# A minibinder against a Terrihabitans PilZ domain protein

The starting design was a helical, 94-residue minibinder set against the strands and loops of a PilZ domain-containing protein from Terrihabitans. All structures and outcomes here were computed, and none was measured.

Target sequence: MDPADNKRRSPRMRTMKGASVILPGSASAFSCVMRNLSEHGALVELPSTIGIPGAVILQTQDGTLNRHCRVVWRTEVRLGLEFTD

Starting binder: MPSIREIKRRLARLLEEELRRRGFSPSFVRKIVRAFESFSDSLIERILDSAREGDEDSVTFLLFINFIRVSSDRRRIERAVRIAIRIAKAAVSQ

The two are predicted to dock like this:
Amino acid sequence: MDPADNKRRSPRMRTMKGASVILPGSASAFSCVMRNLSEHGALVELPSTIGIPGAVILQTQDGTLNRHCRVVWRTEVRLGLEFTD
Amino acid sequence: MPSIREIKRRLARLLEEELRRRGFSPSFVRKIVRAFESFSDSLIERILDSAREGDEDSVTFLLFINFIRVSSDRRRIERAVRIAIRIAKAAVSQ
Repeated sequence: MDPADNKRRSPRMRTMKGASVILPGSASAFSCVMRNLSEHGALVELPSTIGIPGAVILQTQDGTLNRHCRVVWRTEVRLGLEFTD
Repeated sequence: MPSIREIKRRLARLLEEELRRRGFSPSFVRKIVRAFESFSDSLIERILDSAREGDEDSVTFLLFINFIRVSSDRRRIERAVRIAIRIAKAAVSQ
């Protein structure tokens, strides 16, 4: 276990960009890291995916992405998002 | 050393064979395989690199998001993706 890397050596990731998952209608926002991006969707990581509904908005902190998404799969800490707009 | 195009073609054949063996309809198999064959070389490289690194969530994401438009049947897409993941993982283990 790696103490400075917060414990486990992670696999190398391709893109890591700060972002927010925004819940429509509630104005709630959850910080996430966008770990992968495709023409059709994004893979994001959050501290927890509990309570994230099936439709969200993904905004990157740098303003380059602002898309309506459907959650198409999830793990405890990852969401697979399909762009719907 | 095989090219990424040769690897893609081999993986497409393995995917087709396994989907047919698992009883997917011929029309669905054709659609999935054609979608896979249309993946860019860089997408194939990203899938294989993710598999080599043990990043299964990225492998799942990259396959799923690029297959999801083939059919509205979410469960069928999920099953096909699981097969494709296994094929990708086997390819990088050799």

Binder helix 4 lay across the target's strands, with F61 at the center, F64 and I68 against target V72, and D57 paired with target R78. Helix 3 ran beside the loop bearing target R12 and R14. Every mutation below was in the binder.

## Helix 4 and its flanks

Trial 1 made F64Y, where the phenylalanine rested on target V72 and W73. The calculation rated it about level with the start, which remained the running best. Tyrosine kept the same partners, so its hydroxyl apparently added little.

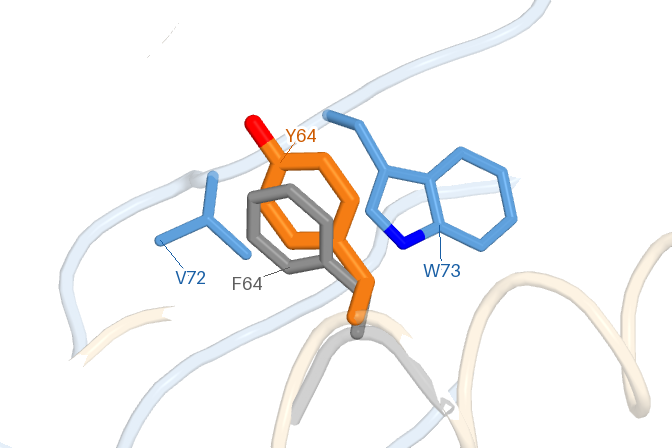
F64Y beside target V72 and W73, with the old side chain gray, the new one orange and target residues blue. Throughout, dashed lines are the polar contacts of just the one model drawn; the discussion ignores those that don't recur across predictions.

Trial 2 made I65T/R69Q. I65 lay against target H40, G41 and E82, while R69 only grazed H40, E82 and F83. The pair was strongly disfavored by the calculation and had no reliable placement. Smaller, polar threonine may have weakened the packing, though either mutation could have been responsible.

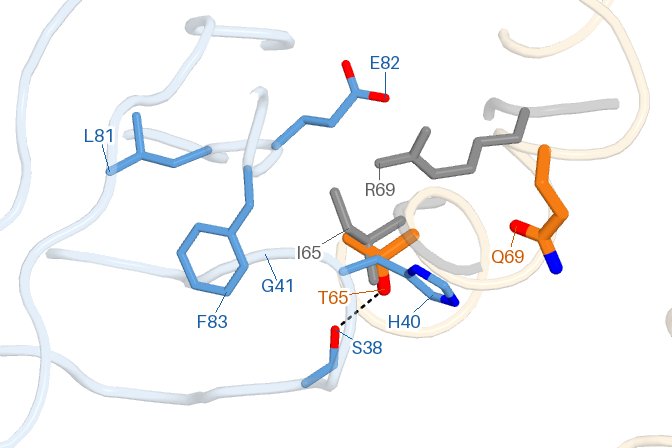
I65T/R69Q near target H40, G41, E82 and F83.

Trial 3 combined E53Y/D55Y/R69H. E53 formed a salt bridge with target R12, D55 brushed R78, and R69 skimmed the H40 region. The variant underperformed in silico. Y53 lay on target R9 and hydrogen-bonded to its backbone, Y55 met M13 and R14, and H69 found no steady partner. These contacts perhaps could not make up for losing the salt bridge and binder T60's packing on target W73.

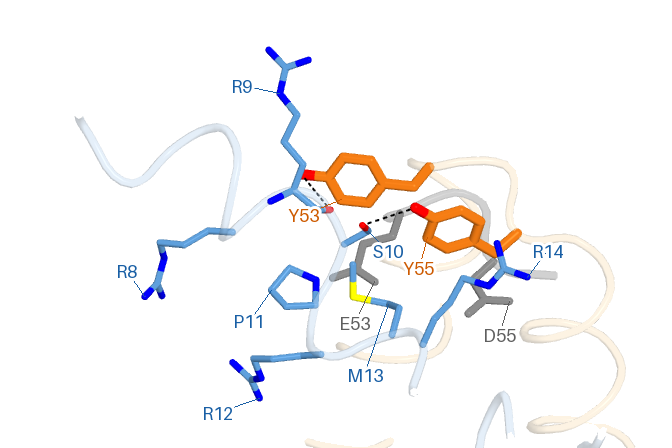
E53Y and D55Y near target R9, R12, M13 and R14.

Trial 4 made D55E/D57H/R69I. Of the old residues, D57 was the most engaged, touching target W73 and pairing with R78. The set was expected to hurt badly, and its pose was uncertain. Removing that charge pair may have contributed, but was not tested alone.

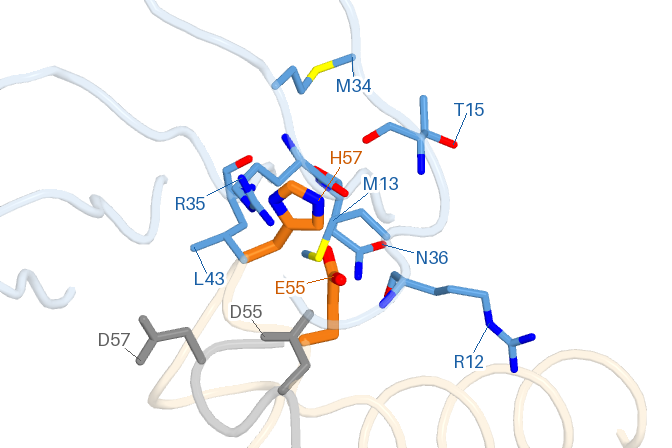
D55E and D57H, laid onto the earlier pose, near target R12, R35, N36 and L43.

In trial 5, D49Y/N66Y/R69Y replaced peripheral residues: D49 had no steady partner, N66 brushed target S38 and H40, and R69 grazed H40, E82 and F83. The calculation disfavored the variant. With no dependable pose, contacts could not explain why.

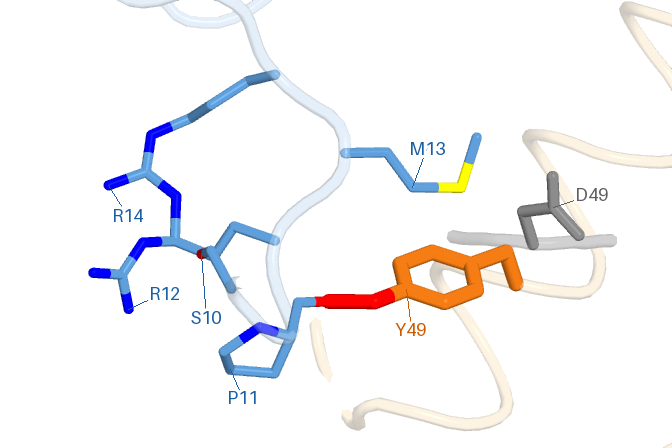
D49Y near target R12, M13 and R14.

## The center and the R78 edge

Trial 6 tested F61L alone. The phenylalanine spanned target N36, S38, G41, A42, L43 and W73. Leucine underperformed by a wide margin in silico, leaving the binder's position unresolved. Hydrophobic character alone was evidently insufficient here.

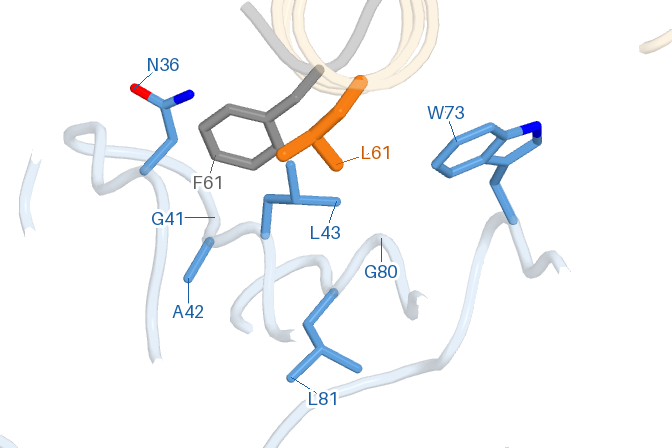
F61L among target N36, A42, L43 and W73.

Trial 7 made F61T/R69Q, changing that central ring and the lightly engaged arginine. The calculation strongly disfavored it and settled on no clear pose. Threonine may have been too small and polar for the site, although R69Q clouded the comparison.

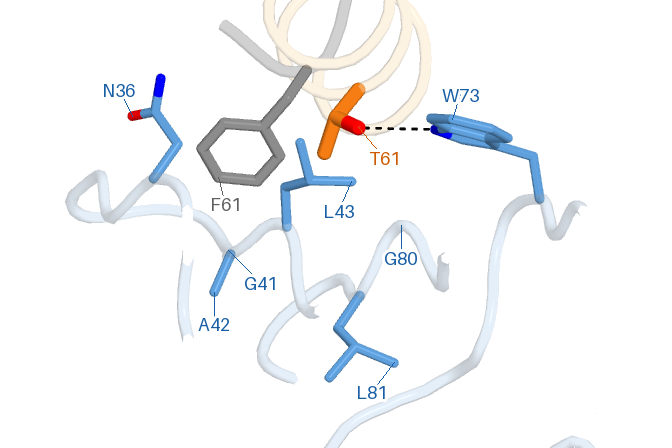
F61T among target G41, A42, L43 and W73.

Trial 8, F61Q/N66D/R69V, altered the center and both residues skirting target H40. It was expected to hurt severely and gave no trustworthy pose. Burying a polar amide against target L43 could have been costly, as could adding an acid to the helix facing target E82.

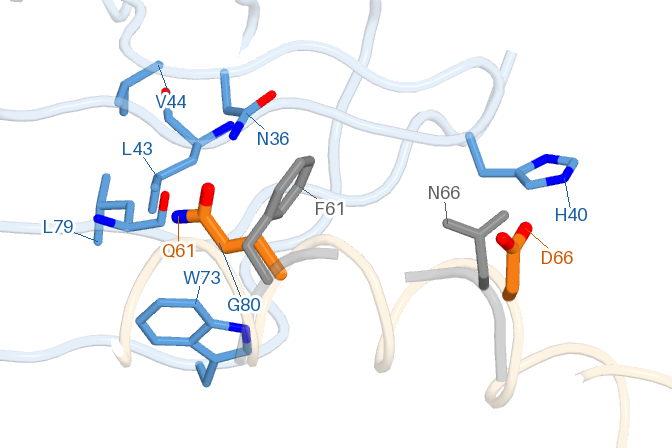
F61Q and N66D, laid onto the earlier pose, near target N36, H40, L43 and W73.

Trial 9 made E53Q/D57W, replacing the acids paired with target R12 and R78. It underperformed in silico. Q53 touched target M13 and W57 lay against W73, T75 and R78, while binder T60 lost its contact with W73. The new packing probably did not repay the lost salt bridges.

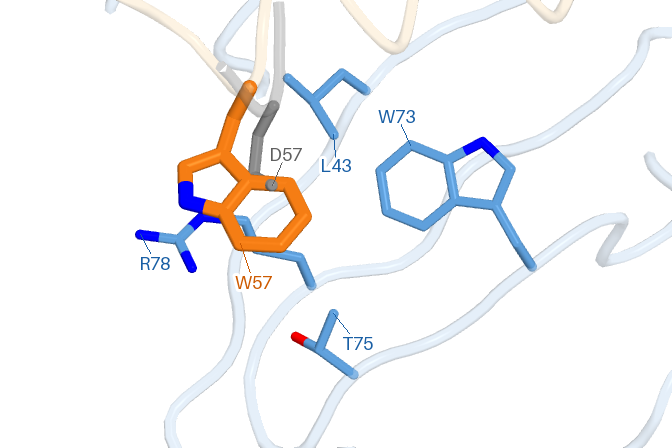
D57W beside target W73, T75 and R78.

Trial 10 combined D57L/F61Y/R69F, changing the partner of target R78, the central ring and the arginine near H40. The calculation heavily disfavored it, and no convincing arrangement emerged. Lost charge pairing and a buried hydroxyl were both possible causes.

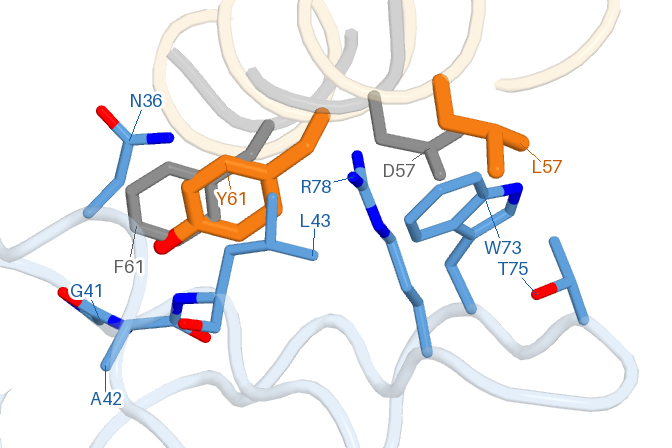
D57L and F61Y near target N36, L43, W73 and R78.

## The turn at target H40 and G41

Trial 11 made I65Y/R74E. I65 sat against this turn, and R74, on helix 5, touched target V72. The pair was expected to hurt greatly, with no reliable pose. Tyrosine may have crowded the turn, but the charge reversal could also have mattered.

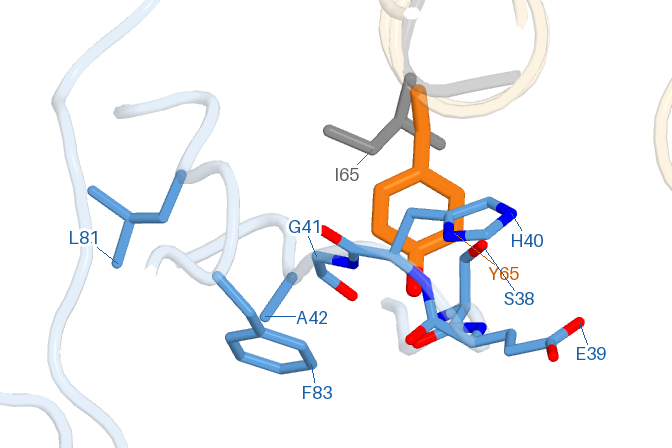
I65Y, laid onto the earlier pose, near target S38, H40, G41 and A42.

Trial 12 made E53Q/I65R, replacing the partner of target R12 and the same isoleucine. It underperformed sharply in silico and could not be placed with confidence. E53Q had appeared in the milder setback of trial 9, which cast some suspicion on putting a long, charged arginine at a packing position.

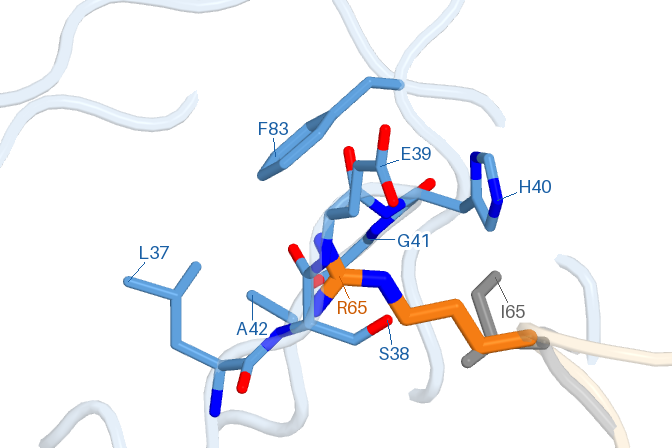
I65R, laid onto the earlier pose, near target E39, H40 and G41.

## The surface around target L43 and W73

Trial 13 tested F61Y alone, on the ring that reached from target N36 to W73. It was strongly disfavored by the calculation, and the pose became uncertain. The hydroxyl probably lacked room or a partner here, and this mutation could by itself have accounted for trial 10.

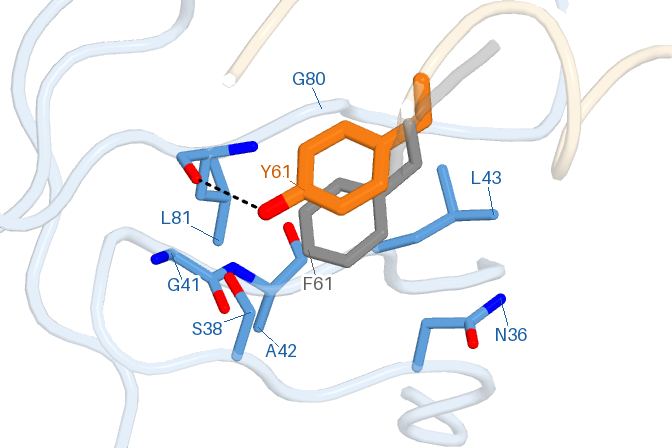
F61Y among target N36, S38, G41 and L43.

Trial 14 made F61I at the same central position. It outperformed the start in silico and became the running best. The pose shifted, with I61 resting on target L43 and W73. Binder D55 took over the salt bridge to target R78 from D57, while binder R46 lost its hydrogen bond to the target L37 backbone and settled against T15 and N36. Given the leucine and threonine results, isoleucine's combination of branching near the backbone and a wholly nonpolar side chain may have suited the shifted fit.

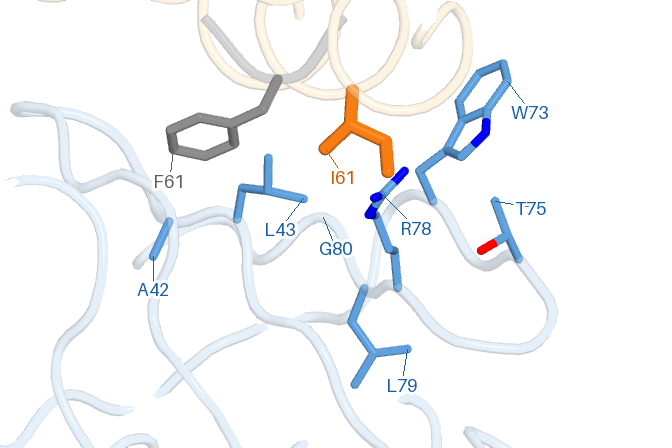
F61I near target L43, W73, R78 and G80.

## Helix 3 and the edges of helix 4

Trial 15 added R46D/S50E/N66Y. In the running best, R46 touched target T15 and N36, S50 had no steady partner, and N66 hydrogen-bonded to S38. The set was favored by the calculation and carried forward. D46 formed a salt bridge with target R12 and a hydrogen bond with N36, E50 paired with R14 and R35, and Y66 lay on S38 and H40. Binder S42 and E45 also engaged target R12, though binder I65 and I68 lost contact with target G80 and E82, respectively. Matching acids to this arginine-rich patch probably helped, but no mutation was isolated, and N66Y had also been part of the disfavored trial 5.

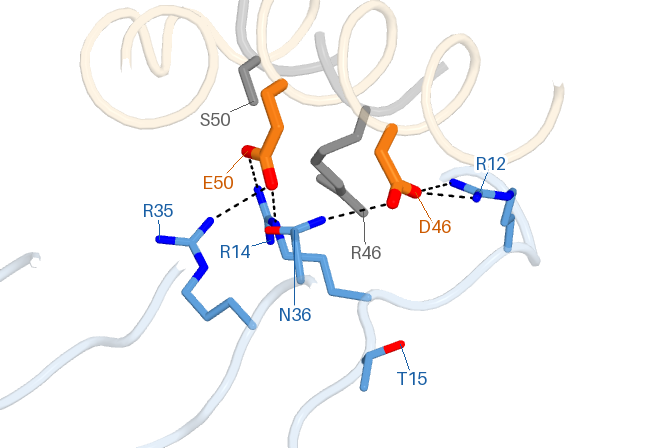
R46D and S50E near target R12, R14, R35 and N36.

Trial 16 made S42D/F64V. S42 hydrogen-bonded to target R12, and F64 rested on V72 and W73. The pair was expected to help and became the running best. D42 only brushed target R12, V64 kept the ring's partners, and binder R74 gained contact with W73. Valine may have left room for that approach, or the extra acid may have suited the basic loop; the two could not be separated.

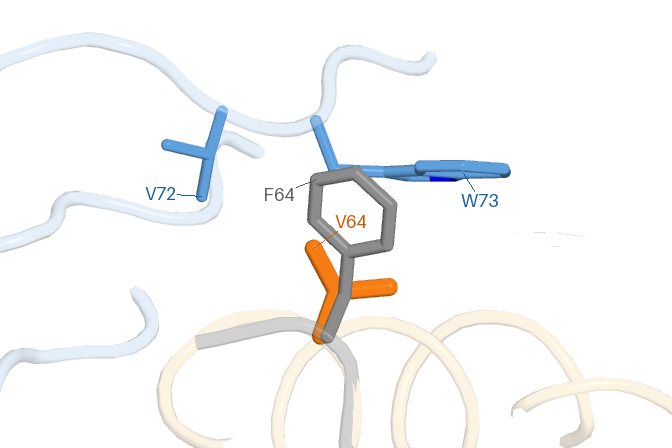
F64V beside target V72 and W73.

Trial 17 made D42Y, replacing the aspartate that grazed target R12. It underperformed in silico and was not kept. Y42 had no steady partner, suggesting that negative charge near the arginines was useful even without close contact.

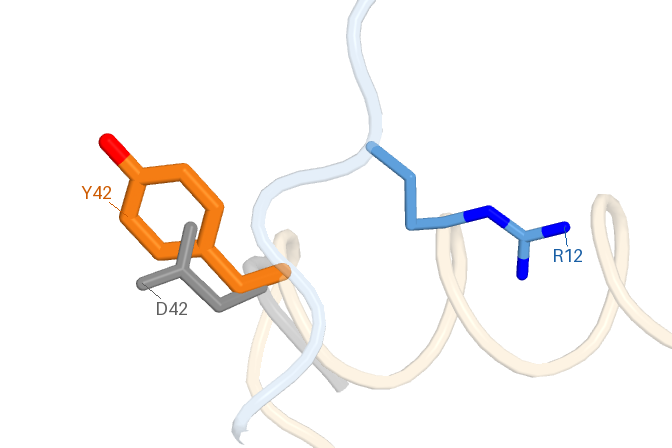
D42Y near target R12.

## What the target wants

The best design came from trial 16 and carried S42D/R46D/S50E/F61I/F64V/N66Y. It far outperformed the start in silico, with a confidently predicted interface.

Final binder: MPSIREIKRRLARLLEEELRRRGFSPSFVRKIVRAFESFSDDLIEDILDEAREGDEDSVTILLVIYFIRVSSDRRRIERAVRIAIRIAKAAVSQ

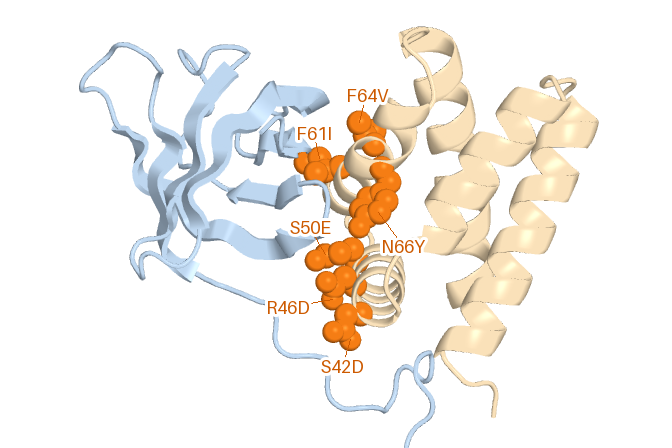
The final complex, with the target pale blue, the binder pale orange and side chains that differ from the start as orange spheres.

The predictions favored a nonpolar helix 4 face over the target's strands. Binder I61 lay on target L43, W73, R78 and G80, L62 on N36 and L43, V64 and I68 on V72, and I65 on the turn at H40 and G41. Position 61 was demanding, with isoleucine preferred to phenylalanine, whereas position 64 accepted either aromatic rings or valine. At the rim, binder Y66 covered target S38 and H40, and binder R69 paired with target E82.

The predictions also favored acids facing the target's arginines: binder E45 and D46 for R12, E50 for R14 and R35, and D55 for R35 and R78, with D42 nearby. They argued against leucine, tyrosine or polar residues at 61 and against trading acids near those arginines for aromatics. Every variant that replaced I65 or R69 was also disfavored, although always alongside other mutations.